Student: The target is the HTH araC/xylS-type domain-containing protein from Lachnoclostridium sp. An181: MKIEDIAEKLHITCRYLSKLFLKHMNMTLLAYTNVFRMNQAIKLMADPSLTLTEIAALVGMNDSQHFSKLFKSTIGSCPNDYRRTLTVEHLQL

The starting minibinder is: SEKIIKKIKKYKKKFEKLEKKLQSYSLEEQLENAEKTEKIIMEAAKYVKKIDKLIAIAEKDSKIKKKLKDLGFDSEKAQLFLIFNLYNLLAFSQ

Modelled complex:
């Protein structure tokens, strides 16, 4: 969960971990994790039985409002609009 | 000196086997087997640490340094791979 826990388990310092990630990914570990979570949410959107609130919980976010803000900042549109686009593209005529 | 290079090659091969095993699992499969997956990550990290120690010794000798460069082990990328896998495992296991 926390960066300190990861560094401890891998027997590296938090400073080395943060430096390494920033150097190679050009972003913080937290920012990278948020991108990963949003991509997982997109995969879950393909399941029509899942609400956006349920999808937010499945990617580790209890606050659907926070999820929506993060999704928009990461993906570029709000989750409802993005999901609507996937449905239209899937029904492409 | 050649003994150091031989040890690094051995540990690199062991790391690569564990890396391929982790890459063969989807995130969902890793989460369903979280304890096993974490043990694989930690074992792989042990080999990276062993390699790093041997590299530090080997870099003191210019003859070995050239052979070490030819091995092509990127310790930073290996560590990034393990950081990514462990963080996602722990972040999504709840």
């Amino acid at each position: 969960m926390k960066i300190e826990d990861i560094a401890e388990k891998l027997h590296i310092t938090c400073r080395y971990l943060s430096k390494l990630f920033l150097k190679h990914m050009n972003m913080t570990l937290l920012a990278y994790t948020n991108v990963f979570r949003m991509n997982q949410a997109i995969k879950l959107m393909a399941d029509p039985s899942l609400t956006l609130t349920e999808i937010a919980a499945l990617v580790g976010m209890n606050d659907s409002q926070h999820f929506s803000k993060l999704f928009k900042s990461t993906i570029g549109s709000c989750p409802n609009d993005y999901r609507r686009t996937l449905t239209v593209e899937h029904l492409q005529l | 000196s050649e003994k150091i290079i031989k040890k690094i090659k051995k540990y690199k091969k062991k790391f690569e086997k564990l890396e391929k095993k982790l890459q063969s699992y989807s995130l969902e499969e890793q989460l369903e087997n979280a304890e096993k997956t974490e043990k694989i990550i930690m074992e792989a990290a042990k080999y990276v640490k062993k390699i790093d120690k041997l590299i530090a010794i080997a870099e003191k000798d210019s003859k070995i340094k050239k052979k070490l460069k030819d091995l092509g082990f990127d310790s930073e990328k290996a560590q990034l791979f393990l950081i990514f896998n462990l963080y996602n495992l722990l972040a999504f296991s709840q």

Tutor: Every structure and outcome here is computed by a prediction model, and none is measured in an assay.

Student: What does the binder substitution F92N do?

Tutor: Predicted affinity rises, and this mutant becomes the incumbent. The starting design cannot be placed reliably on the target, whereas this one can, with Asn92 grazing target Phe36. So light a contact hardly explains the gain.

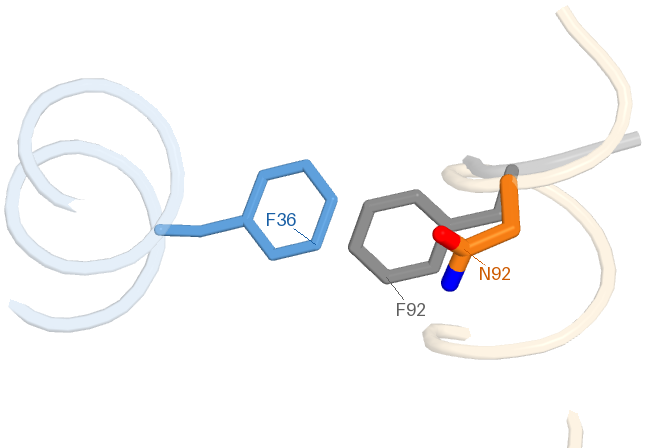
F92N near target Phe36, with the old binder overlaid on the new pose, the old side chain gray, the new one orange and target residues blue. Here and below, any dashes link polar atoms that lie close in one sampled model; the discussion ignores those that don't recur across predictions.

Student: How about K49M with E76N?

Tutor: The pair underperforms badly in silico and is dropped. In the incumbent, Lys49 brushes target His11, while Glu76 rests against target Leu20, forms a salt bridge with Lys23 and hydrogen-bonds to His24. The mutant has no dependable placement. Losing the salt bridge is a plausible cause, but the two substitutions cannot be separated.

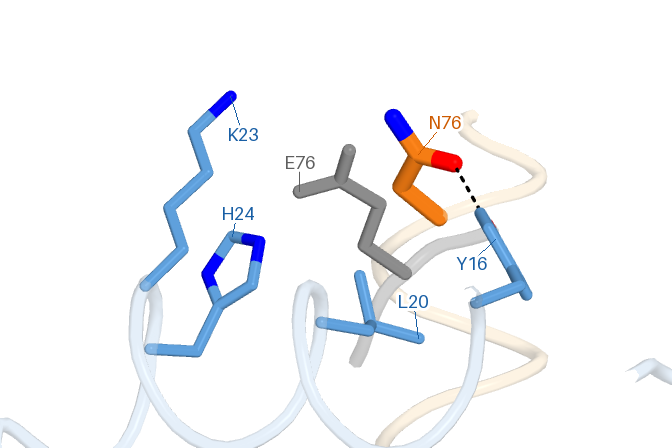
E76N beside target Tyr16, Leu20, Lys23 and His24.

Student: And K77N?

Tutor: It is predicted to bind worse, so Lys77 stays. The lysine has no consistent target contact, and asparagine only skims target His24. Asparagine's weaker preference for helices may matter, since the contacts offer little explanation.

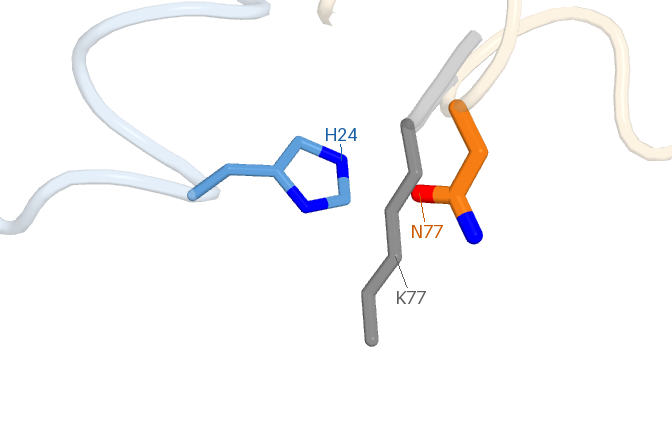
K77N near target His24.

Student: What happens with Q94N, at the binder's end?

Tutor: Predicted affinity is essentially unchanged, and Gln94 is retained. Its faint contact with target Met1 disappears with the shorter asparagine, so it probably contributes little.

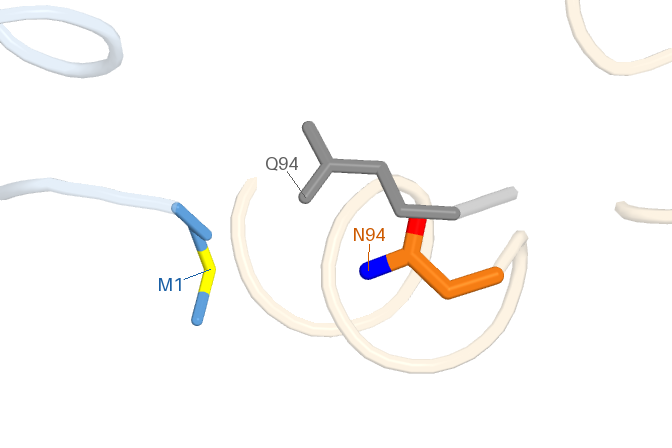
Q94N near target Met1.

Student: What about E76D together with L86F?

Tutor: Predicted affinity falls sharply, and both are discarded. Glu76's contacts and those of Leu86 with target Ile6, Lys9 and Leu10 give way to an uncertain pose. Aspartate keeps the charge but may not reach target Lys23, and phenylalanine may crowd its site. Either or both could be responsible.

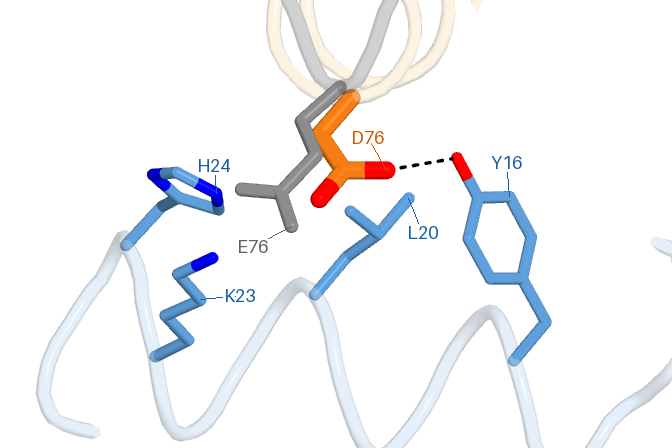
E76D beside target Tyr16, Leu20, Lys23 and His24.

Student: And L86V by itself?

Tutor: This mutant outperforms the incumbent in silico and replaces it. Valine meets the same target residues as leucine: Ile6, Lys9 and Leu10. Perhaps a smaller hydrophobic side chain lets the binder's fifth helix sit more comfortably, though the contacts don't establish that.

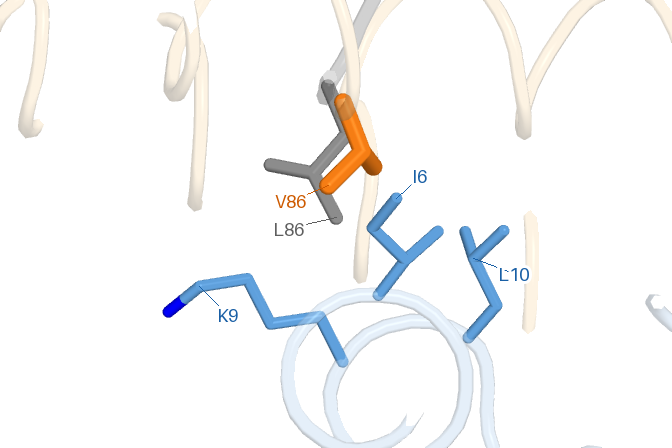
L86V against target Ile6, Lys9 and Leu10.

Student: How does I83V fare?

Tutor: It is level by the score, and Ile83 remains. Isoleucine lies against target Leu10, Ile12 and Leu17. Valine, one carbon smaller, loses Ile12 but keeps both leucines, which appears sufficient in this hydrophobic patch.

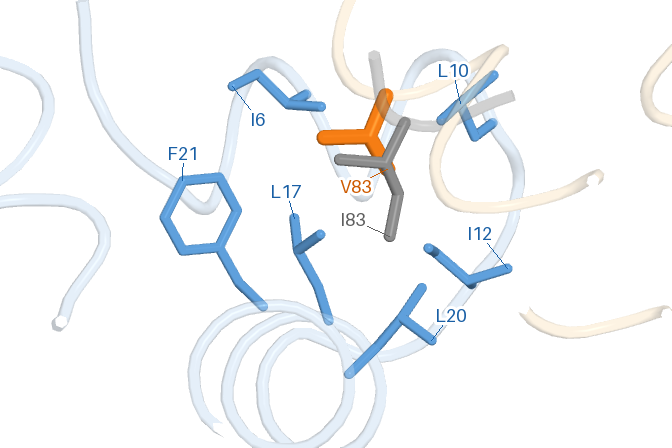
I83V among target Leu10, Ile12, Leu17 and neighboring residues.

Student: What does Y87L do?

Tutor: Predicted affinity is lower, so tyrosine stays. Both side chains contact target Met1, Ile6, Leu29 and Tyr32, but leucine cannot make tyrosine's hydrogen bond to Thr33. Nearby contacts shift too, with binder Val86 and Leu90 leaving target Lys9 and binder Met42 reaching it. The lost bond or the altered fit could account for the decline.

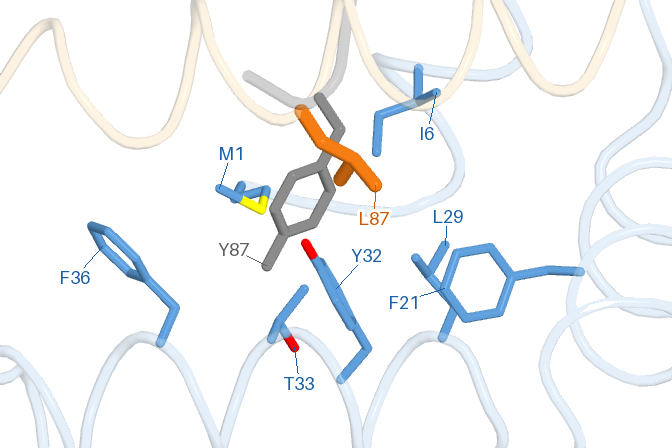
Y87L among target Met1, Ile6, Leu29, Tyr32 and Thr33.

Student: And E2P combined with L80F?

Tutor: Together they are superior by the score, and both carry forward. Position 2 stays clear of the target. Leu80 contacts only target His24, while Phe80 also reaches Phe21 and Met25. Some contacts go, including binder Glu76's hydrogen bond to His24. The ring's broader coverage of a largely nonpolar surface is the likelier cause, although neither substitution is tested alone.

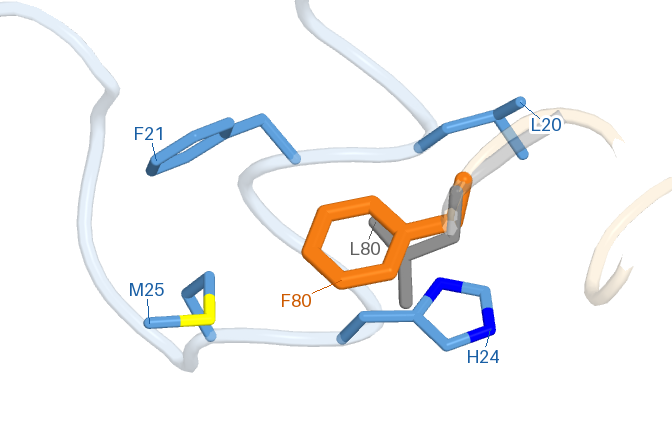
L80F beside target Leu20, Phe21, His24 and Met25.

Student: What about N88E?

Tutor: The prediction hardly moves, and Asn88 is kept. Neither side chain holds a lasting contact with the target, so the added charge apparently finds no partner.

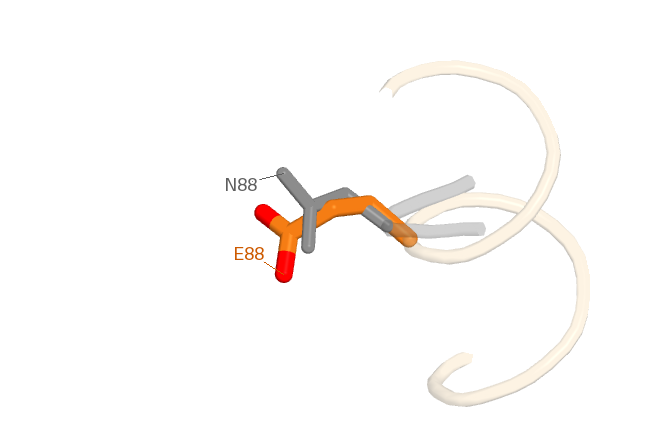
N88E, with no target residue close enough to draw.

Student: And I64K?

Tutor: It is predicted to bind about as well, leaving the incumbent in place. Position 64, in the binder's fourth helix, engages the target as neither isoleucine nor lysine, which probably explains the tolerance.

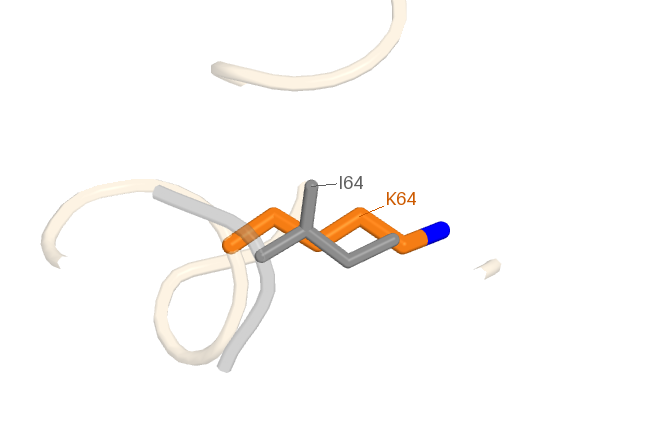
I64K, with no target residue within drawing range.

Student: What comes of V86L, Y87F and L90Q together?

Tutor: The mutant is inferior by the score and is set aside. Leu86 regains a contact with target Lys9 that Val86 now lacks. Phe87 keeps tyrosine's nonpolar contacts but loses the hydrogen bond to target Thr33. Leu90 lies against target Met1 and Lys9, whereas polar Gln90 only grazes Ile6 and Lys9. Each could contribute, and leucine at 86 has already trailed valine.

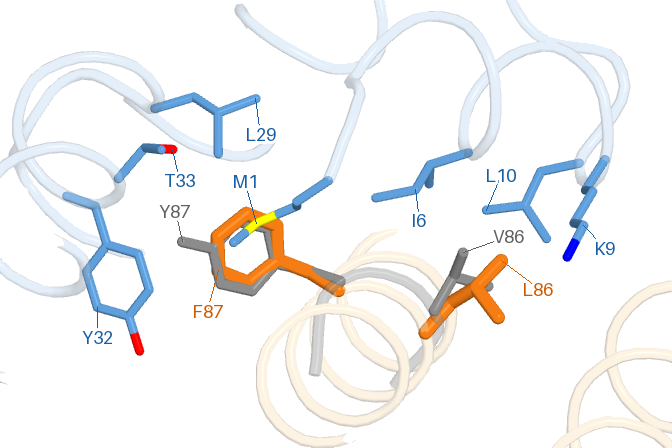
Y87F and V86L near target Met1, Ile6, Lys9, Leu10, Leu29, Tyr32 and Thr33.

Student: How about Y87K?

Tutor: Predicted affinity falls steeply, and the substitution is rejected. Tyr87 nestles among target Met1, Ile6, Leu29 and Tyr32, but with lysine the model cannot settle on a complex. Burying a charge among those mostly nonpolar side chains is probably costly.

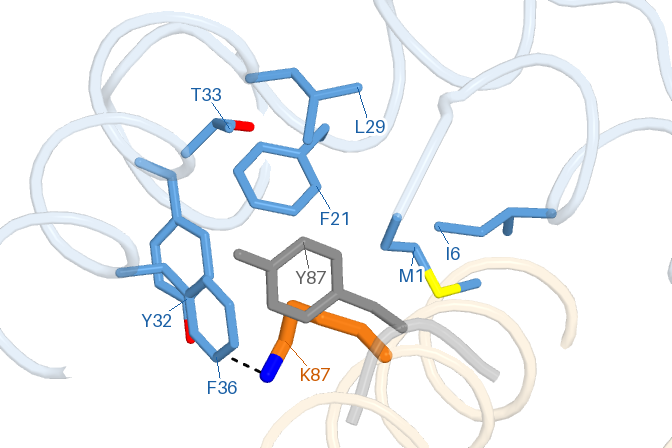
Y87K among target Met1, Ile6, Phe21, Leu29 and Tyr32.

Student: And E76Y?

Tutor: It is predicted to bind far worse, so Glu76 stays. Glutamate contacts target Leu20 and pairs with Lys23, while tyrosine leaves the pose unresolved. This substitution isolates position 76, and all three mutants lacking glutamate there lose their placement. That suggests a need for negative charge with enough reach.

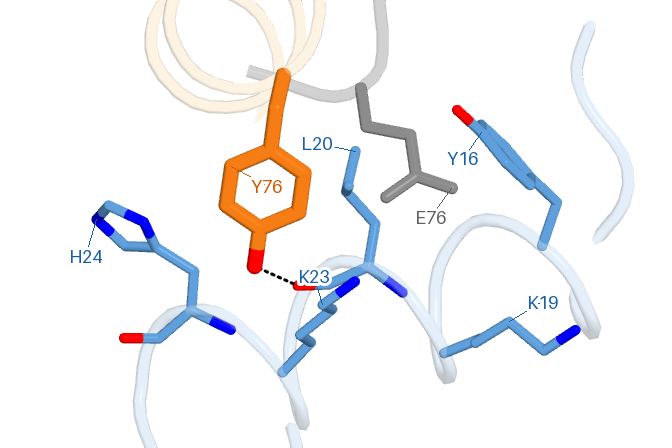
E76Y beside target Tyr16, Lys19, Leu20, Lys23 and His24.

Student: What do Y87V, L90F and A91L do together?

Tutor: Predicted affinity is higher, and all three enter the incumbent. Val87 gives up target Met1, Ile6 and Thr33, keeps Leu29 and Tyr32, and adds Phe21. Phe90 adds Ile6 to leucine's Met1 and Lys9. Leu91 extends alanine's contact with Phe36 to Met1 and Tyr32. Binder Asn88 also gains a hydrogen bond to target Tyr32.

The larger residues at 90 and 91 seem to cover surface that tyrosine vacates, though no single substitution can take the credit. The Thr33 hydrogen bond is evidently dispensable in this arrangement.

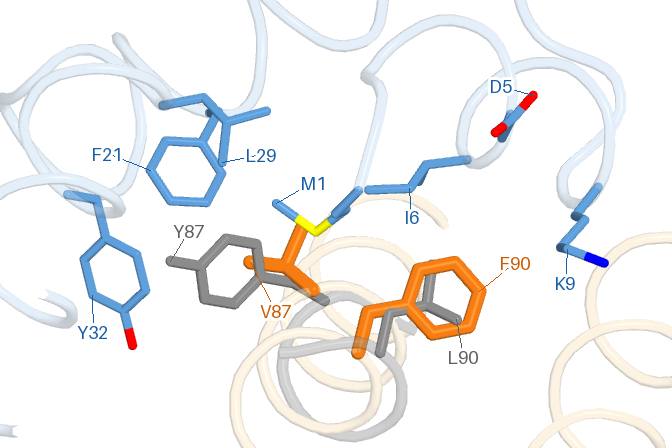
Y87V and L90F near target Met1, Ile6, Lys9, Phe21, Leu29 and Tyr32.

Student: What about L18A with S93N?

Tutor: The pair ties with the incumbent in silico and is not adopted. Neither position maintains a target contact before or after. Binder Met42 loses touch with target Lys9, at no apparent cost.

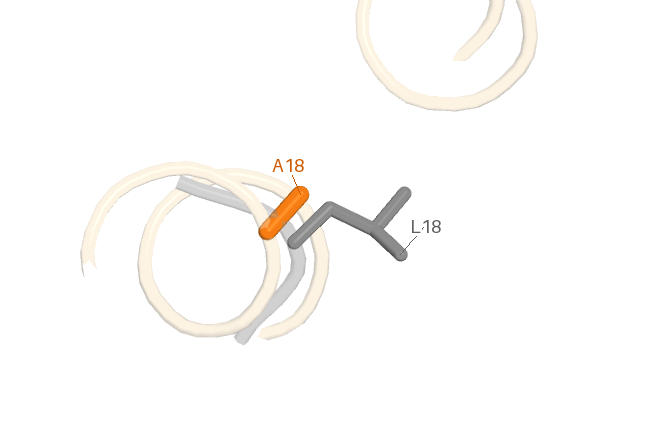
L18A, with no target residue near enough to show.

Student: And K3N?

Tutor: Predicted affinity holds steady, and Lys3 remains. Both side chains stay off the target in the binder's first helix, so this charge seems unimportant to the interface.

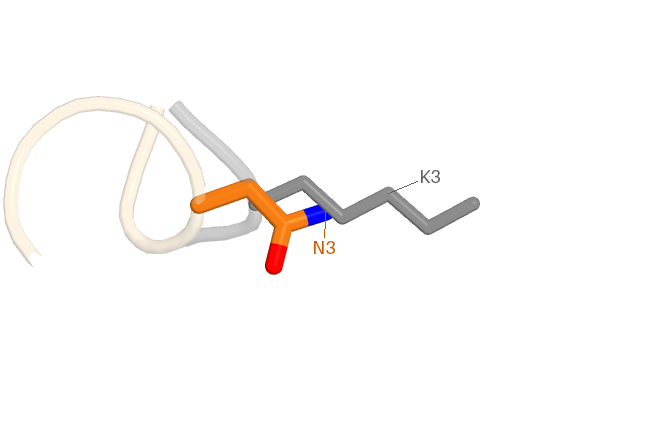
K3N, with no target residue close enough to appear.

Student: How does L82Q fare?

Tutor: It underperforms by a wide margin in silico and is dropped. Leucine and glutamine both just brush target Leu10, so direct contact explains little. Elsewhere, binder Ala45 leaves target Leu10 and binder Gln79 leaves Tyr16, while binder Val86 and Val87 reach Ile6 and Glu76 regains its hydrogen bond to His24. Leu82 may brace the binder's helices in a way polar glutamine cannot.

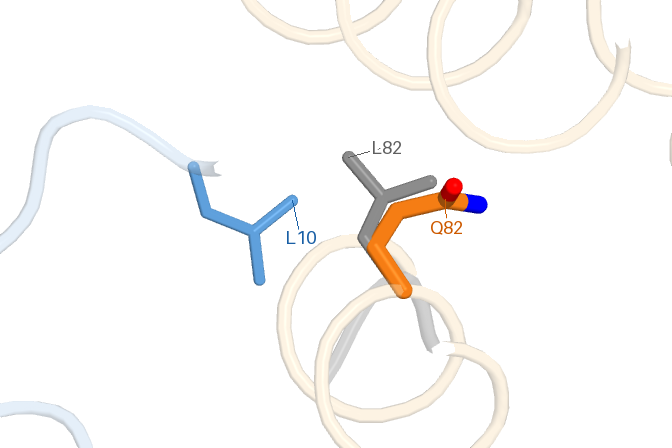
L82Q near target Leu10.

Student: Which design is best overall?

Tutor: The one carrying E2P, L80F, L86V, Y87V, L90F, A91L and F92N. It is predicted to bind far better than the start, with a confidently modelled interface.

Its sequence is: SPKIIKKIKKYKKKFEKLEKKLQSYSLEEQLENAEKTEKIIMEAAKYVKKIDKLIAIAEKDSKIKKKLKDLGFDSEKAQFFLIFNVVNLFLNSQ

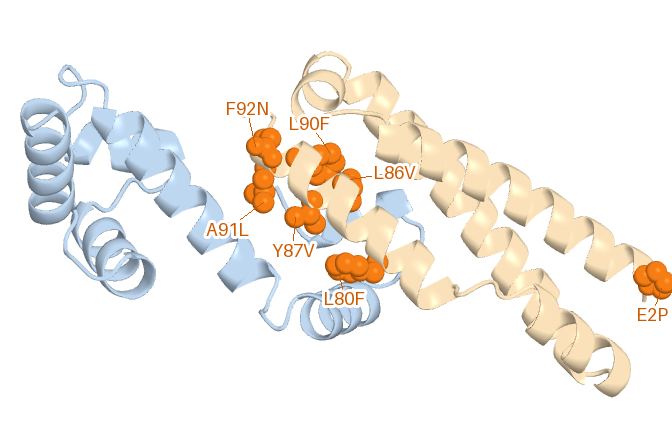
The final complex, with the target pale blue, the binder pale orange and side chains that differ from the start as orange spheres.

Student: So what does this target want from a binder?

Tutor: The predictions favor a largely hydrophobic face on the binder's fifth helix. Phe80 covers target Leu20, Phe21, His24 and Met25, and isoleucine or valine at 83 meets target Leu10 and Leu17. At 86, valine is preferred to leucine. Val87, Phe90 and Leu91 work as a set across target Met1, Ile6, Phe21, Leu29, Tyr32 and Phe36, and asparagine is favored over phenylalanine at 92.

Polar contacts flank that face, above all binder Glu76's salt bridge with target Lys23. Binder Asn88 hydrogen-bonds to target Tyr32 and Glu38 pairs with target Lys9, though neither contact is shown to be essential.

The predictions argue against replacing Glu76, putting lysine at 87, swapping Tyr87 for leucine alone, or introducing asparagine at 77 or glutamine at 82. Those last two caution that a binder residue with little target contact can still matter.